Substitutions in a minibinder directed at a phage portal protein

The target was a phage portal protein from Actinomycetes, or possibly one domain of it, with the sequence: MADWSDVTRFVHSRYKAEDVSASLMKLLFNTAGLRSQIVFLEHATNDSGAQWVKVNSPIGTSAEVDVRRAAEIVADMLVGGIVVSGEYVYVTNAMPLQNLDANEIIEPLERVMSIADSIEAQLLGKDAV

The starting minibinder had the sequence: MTKRERLMAVMPYQMEIDRKLRNGEKVSLDELIAPIKKVVKDNAPESEAKALFKELMEMFLKRFPEVNINQ

Structure prediction before any mutation:
């Protein structure tokens, strides 16, 4: 893929997604049973002008999430990290945009989604039904 | 809407504002107002819209106080 519009076109073709802004997409995944998981894809530029795709999936608020436990869960994973920002806690990953192919989007995106859904279920959403 | 529901509804817009500020970009009050209006429209009947708007505006200005100072 050559630019962000290629990424957004691909994502719309494969996932249930909406454009929140010129640089941000919101995806919705249906997960096990009656649960769902939101994933955000963000177009970012680093200090050298290189373009990146950031993948962020919320797991809850800092008041309700055991951040240390969430970080321990992520420690066993190949992809992902925990961020606390404001009152939000989310699973995050990032990849360079240049020459990004579909598998290089799909794999980290679905991994972040799966990890975030699992953490949410283990720590917060155990009684969603 | 609960506080959790309000936070989750505005999360993408707060993330974008946070990104701009970290990158040294200026963020105007209008850039806060537009996403707040969208969330209000999507989540509240007209009779509750003013109250929700006020709550979300207070939340955004508390989270991003530098926006108010830079105006």
């Amino acid at each position: 893929m050559a630019d962000w519009s290629d990424v957004t076109r691909f994502v719309h073709s494969r996932y249930k997604a909406e454009d929140v802004s010129a640089s941000l997409m919101k995806l919705l995944f249906n997960t096990a049973g009656l649960r769902s998981q939101i994933v955000f894809l963000e177009h970012a530029t680093n200090d050298s002008g290189a373009q990146w795709v950031k993948v962020n999936s919320p797991i809850g608020t800092s008041a309700e999430v055991d951040v240390r436990r969430a970080a321990e869960i992520v420690a066993d994973m190949l992809v992902g990290g925990i961020v606390v920002s404001g009152e939000y806690v989310y699973v995050t990953n990032a990849m360079p945009l240049q020459n990004l192919d579909a598998n290089e989007i799909i794999e980290p995106l679905e991994r972040v989604m799966s990890i975030a859904d699992s953490i949410e279920a283990q720590l917060l959403g155990k009684d969603a039904v | 809407m609960t506080k959790r529901e309000r936070l989750m509804a505005v999360m993408p817009y707060q993330m974008e504002i946070d990104r701009k500020l970290r990158n040294g970009e200026k963020v105007s009050l209008d850039e806060l107002i537009a996403p707040i209006k969208k969330v209000v429209k999507d989540n509240a009947p007209e009779s509750e819209a003013k109250a929700l708007f006020k709550e979300l505006m207070e939340m955004f200005l508390k989270r991003f106080p530098e926006v108010n100072i830079n105006q």

All structures and effects on binding described here were predicted by computation rather than measured.

The first variant combined P12S and E31D. Binder Pro12, in the first helix, rested against target Val20 and Phe40, while binder Glu31 had no stable partner on the target. Binding was expected to increase over the starting design, and this variant became the working design. Ser12 kept the same neighbours and Asp31 stayed clear of the target. Elsewhere, binder Met15 reached target Tyr90, and binder Arg4 lost its salt bridge to target Glu120. Removing proline may have relaxed the helix, although neither substitution was tested alone.

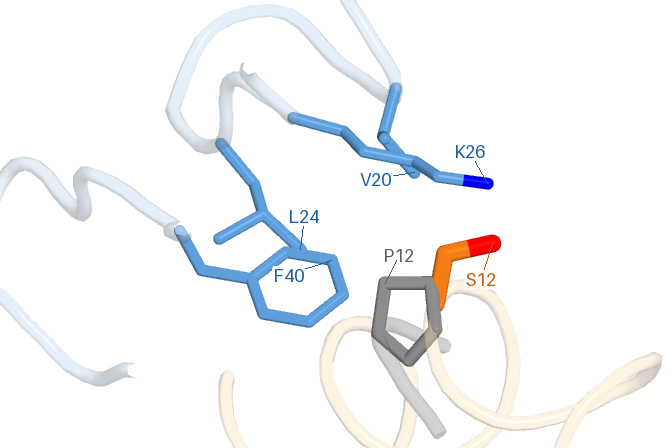
P12S near target Val20, Leu24, Lys26 and Phe40, with the old side chain in gray, the new in orange and target residues in blue. The close-ups each come from a single predicted structure, whose polar contacts are dashed; the discussion ignores those that don't recur across predictions.

L7V and R63Q altered binder Leu7, which lay against target Thr61, Glu87 and Tyr88 and made a backbone hydrogen bond to that tyrosine, and binder Arg63, which touched target Gly86. Predicted affinity stood far below that of the working design, and no reliable binding arrangement emerged. Valine, shorter and less suited to helices, may have fitted poorly, but the loss of arginine could also have mattered.

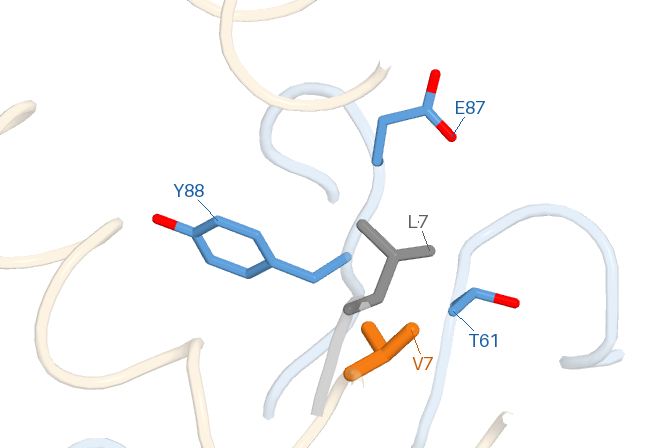
L7V beside target Thr61, Glu87 and Tyr88.

M15S replaced a methionine nestled against target Leu24, Phe40 and Tyr90. With this substitution, the binder was predicted to grip the target much less well, and its placement became uncertain. A small, polar serine probably could not cover this hydrophobic patch on the target's strands.

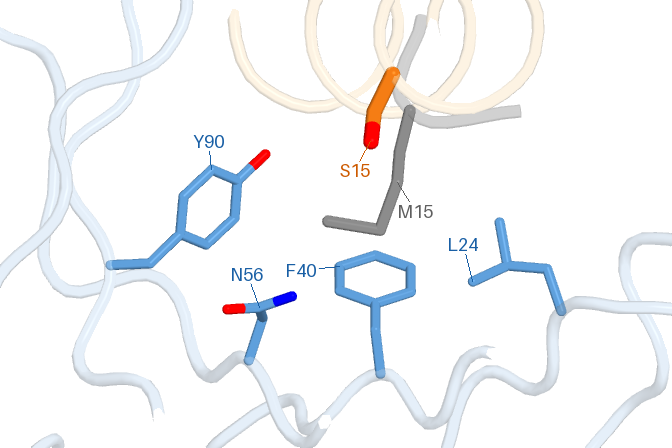
M15S, superimposed on the earlier pose, with target Leu24, Phe40, Asn56 and Tyr90.

R4S and L7R changed the arginine that formed a salt bridge with target Glu64 and the leucine lying against target Thr61, Glu87 and Tyr88. The modelled complex showed severely impaired binding and no dependable geometry. Losing the charge pair, putting a charge in place of nonpolar packing, or both could have been responsible.

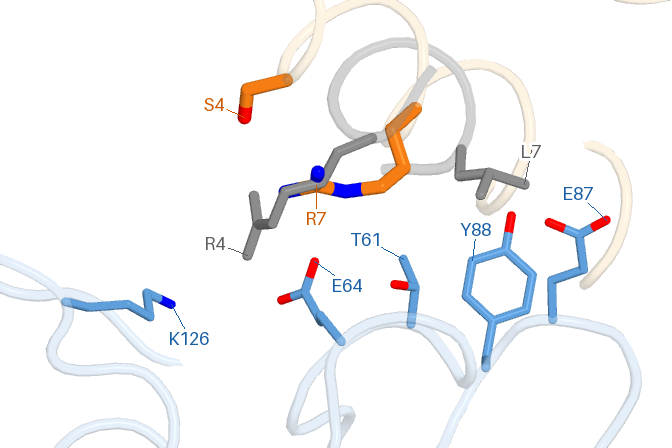
R4S and L7R, superimposed on the earlier pose, near target Thr61, Glu64, Glu87 and Tyr88.

M8L exchanged a methionine that lay over target Gly60. Binding was expected to fall sharply relative to the working design, and the new contacts could not be established. Glycine leaves the target backbone exposed, and a flexible, unbranched methionine may have settled there more easily than a branched leucine.

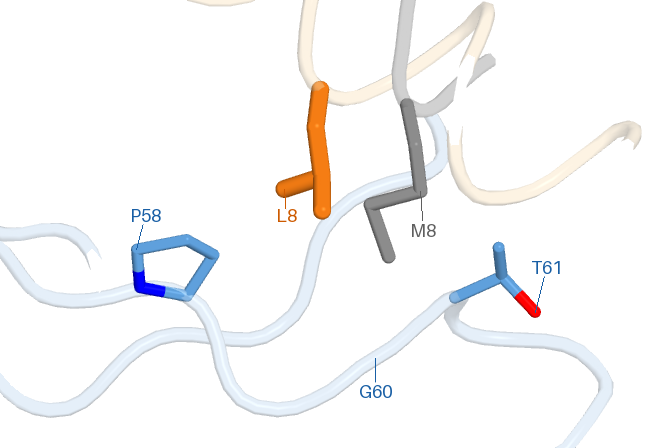
M8L beside target Pro58, Gly60 and Thr61.

M11L was paired with R63P. Binder Met11 had contacted target Phe40, Pro58 and Tyr88, and binder Arg63 had met target Gly86. Computed affinity lay well below that of the working design, with no trustworthy position for the binder. Leucine may have fitted badly among the rings, or proline may have disrupted the binder's third helix.

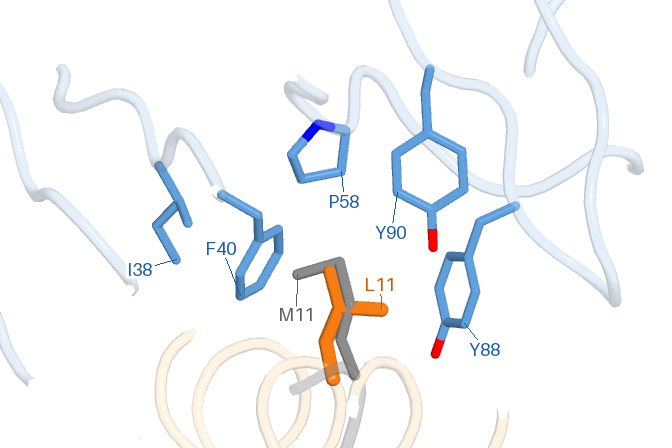
M11L among target Ile38, Phe40, Pro58, Tyr88 and Tyr90.

Q14M replaced a glutamine that both leaned on target Tyr88 and hydrogen-bonded to it. This binder was predicted to hold the target far more weakly, and its orientation was unresolved. Methionine has similar length but no amide, which suggested that the hydrogen bond mattered.

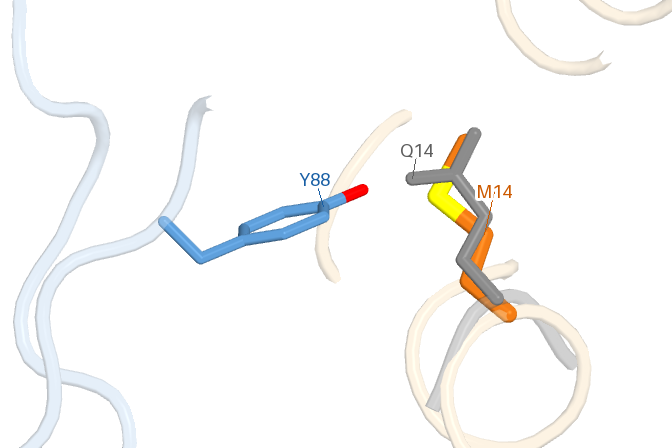
Q14M beside target Tyr88.

E16Q altered the glutamate that touched target Ser21 and formed a hydrogen bond with it. Following the substitution, the complex showed greatly impaired predicted binding, and no clear interface was obtained. Glutamine nearly preserves the shape, so the negative charge was probably important, perhaps because a carboxylate accepts hydrogen bonds more strongly.

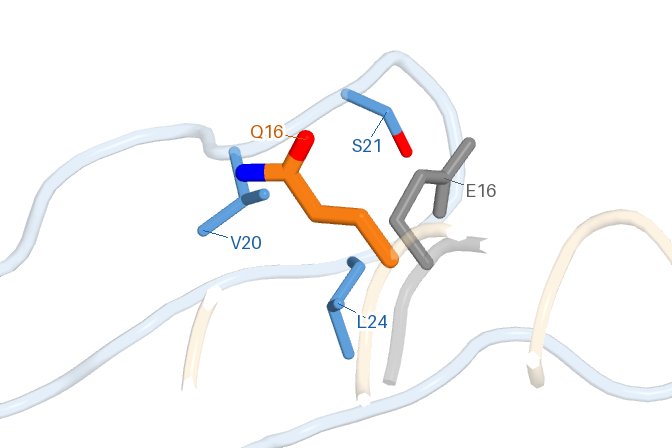
E16Q, superimposed on the earlier pose, with target Val20, Ser21 and Leu24.

Q14F and E16D together replaced the binder's hydrogen-bonding partners for target Tyr88 and Ser21. Binding was expected to decrease greatly, and the binder could not be placed reliably. Phenylalanine lacks glutamine's polar group, while aspartate keeps glutamate's charge but shortens its reach. Either could have accounted for the loss.

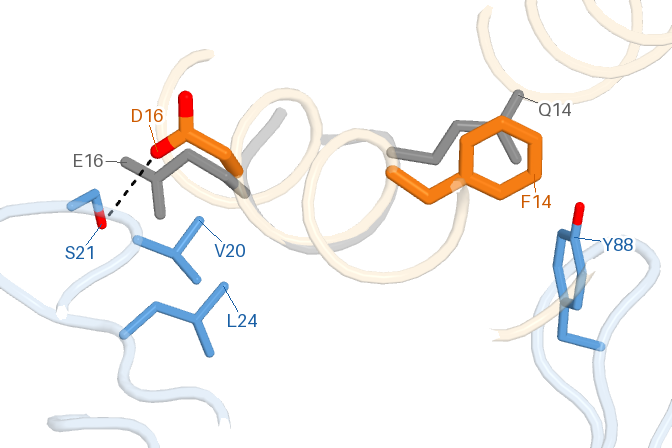
Q14F and E16D with target Val20, Ser21, Leu24 and Tyr88.

K50E and I69K changed residues in the binder's third and fourth helices, neither in lasting contact with the target. Predicted affinity stood above that of the working design, and both substitutions were carried forward. Neither new residue engaged the target, but binder Arg63 gained a hydrogen bond to target Ser85. The benefit may have been indirect, and the contacts did not reveal which substitution produced it.

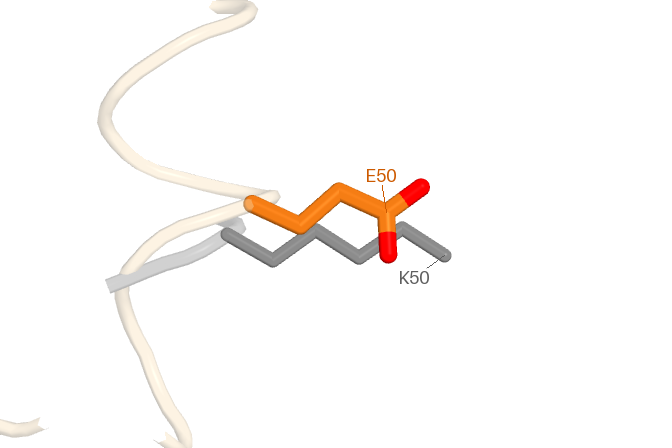
K50E, with no target residue near enough to be drawn.

R19Q and R22Y replaced binder Arg19, which rested on target Ser23 and Glu42, and binder Arg22, which formed a salt bridge with that glutamate while lying near the like charge of target Lys54. The modelled grip on the target was far worse, and the bound arrangement was uncertain. Any relief of repulsion was perhaps outweighed by the loss of positive charge around target Glu42.

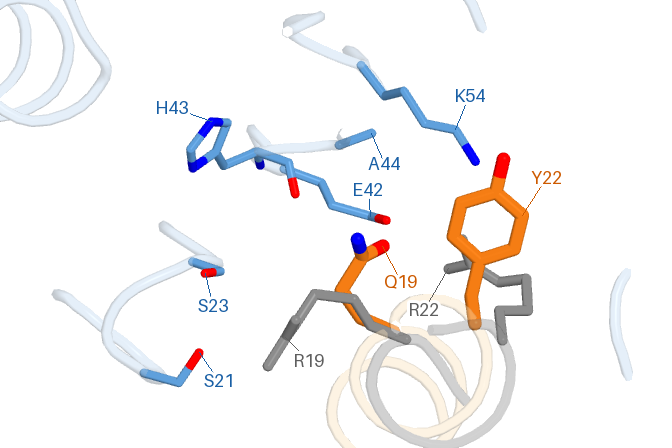
R19Q and R22Y, superimposed on the earlier pose, near target Ser23, Glu42 and Lys54.

D18L and R19H changed an aspartate that only grazed target Ser85 and the arginine adjoining target Ser23 and Glu42. The complex showed much poorer computed binding, without a credible set of contacts. Histidine may have lacked arginine's reach and charge, or leucine may have been ill suited to polar surroundings.

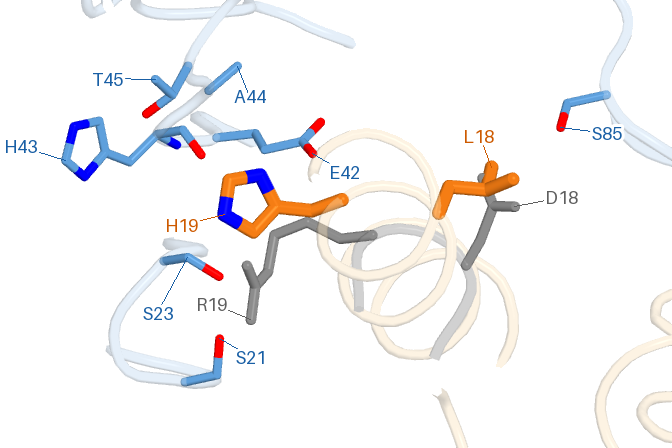
D18L and R19H near target Ser23, Glu42 and Ser85.

K3M, in a variant that also carried R19Q, replaced the lysine salt-bridged to target Glu87; binder Arg19 had lain against target Ser23 and Glu42. Binding was expected to drop steeply, and no reliable structure of the complex resulted. Both substitutions removed a positive charge beside a target glutamate. Every variant lacking binder Arg19 had fared badly, but none isolated its contribution.

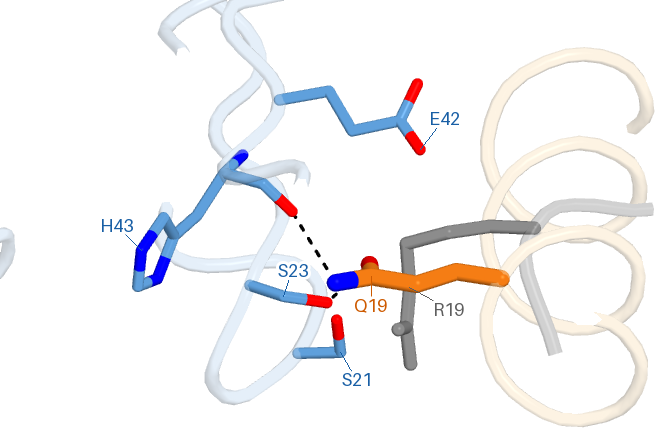
R19Q beside target Ser21, Ser23, Glu42 and His43.

V10S altered a valine that just brushed target Tyr88. Predicted affinity exceeded that of the working design, and the substitution was retained. Binder Ser10 touched the tyrosine just as lightly, so the contacts did not explain the gain. A small polar residue may simply have suited the rim of the interface.

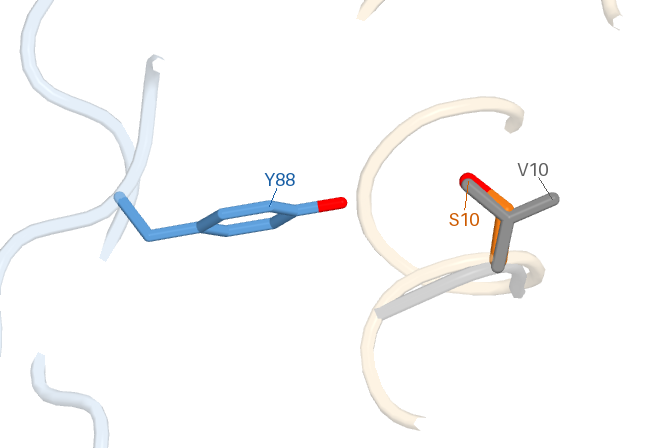
V10S beside target Tyr88.

N43H and E55D affected residues in the binder's second and third helices that made no persistent contact with the target. The binder was predicted to grip about as well as before, and the working design was left unchanged. The new side chains also stayed off the interface, which probably explained their neutrality.

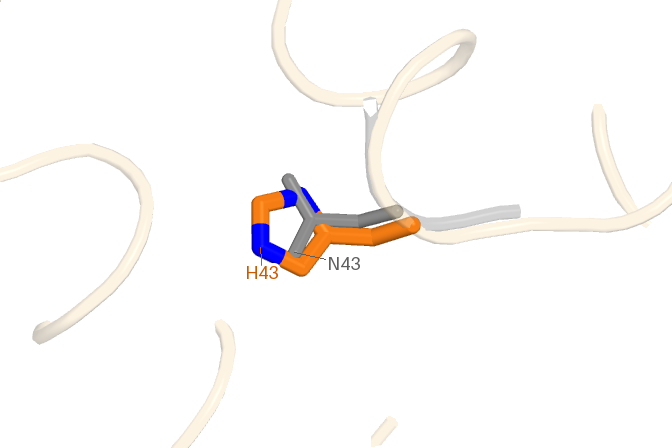
N43H, with no target residue near enough to be drawn.

L7K and D18Q replaced the leucine seated against target Thr61, Glu87 and Tyr88 and the aspartate skirting target Ser85. The modelled complex showed severely weakened binding, and its geometry was unresolved. Lysine, like valine and arginine, may have failed to reproduce leucine's nonpolar fit, although each was tested alongside another substitution.

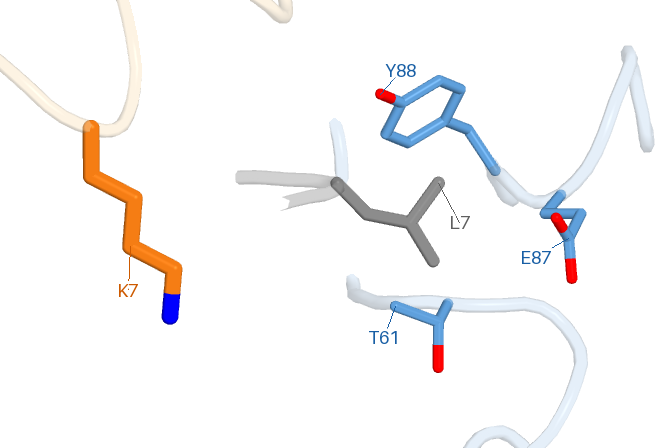
L7K, superimposed on the earlier pose, with target Thr61, Glu87 and Tyr88.

The best design carried V10S, P12S, E31D, K50E and I69K. It was predicted to bind far better than the starting design, through a confidently modelled interface, and had the sequence: MTKRERLMASMSYQMEIDRKLRNGEKVSLDDLIAPIKKVVKDNAPESEAEALFKELMEMFLKRFPEVNKNQ

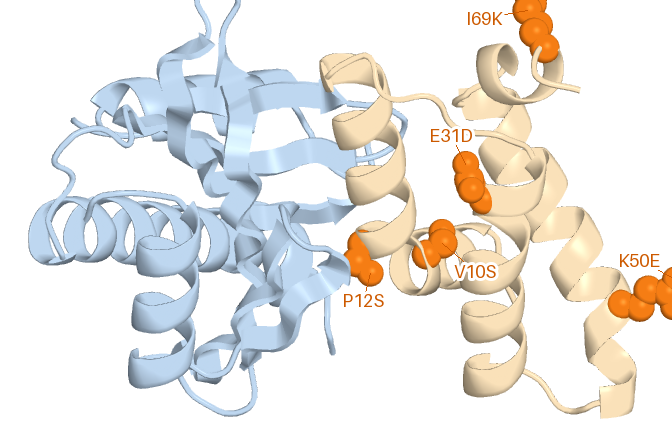
The final complex, with the target in pale blue, the binder in pale orange and side chains that differ from the start as orange spheres.

Overall, the predictions favored a binder whose first helix laid hydrophobic side chains across the target's strands: Leu7 against target Thr61 and Tyr88, Met8 over target Gly60, and Met11 and Met15 around target Phe40. Beside these, they favored an amide at binder position 14 for target Tyr88 and a glutamate at position 16 for target Ser21. Positive residues bordered the patch, with binder Lys3 facing target Glu87, binder Arg4 facing target Glu64, and binder Arg19 and Arg22 facing target Glu42. From the third helix, binder Arg63 met target Ser85 and Gly86.

The evidence was firmest for binder Met8, Gln14, Met15 and Glu16, each of which was changed alone. The predictions argued against shrinking or branching the contacting methionines, removing hydrogen-bonding groups or neutralizing interface charges, even by apparently conservative substitutions. They favored instead a serine at peripheral position 10, and paired changes that included removing the helical proline or lay away from the target, all of which left the principal contacting side chains intact.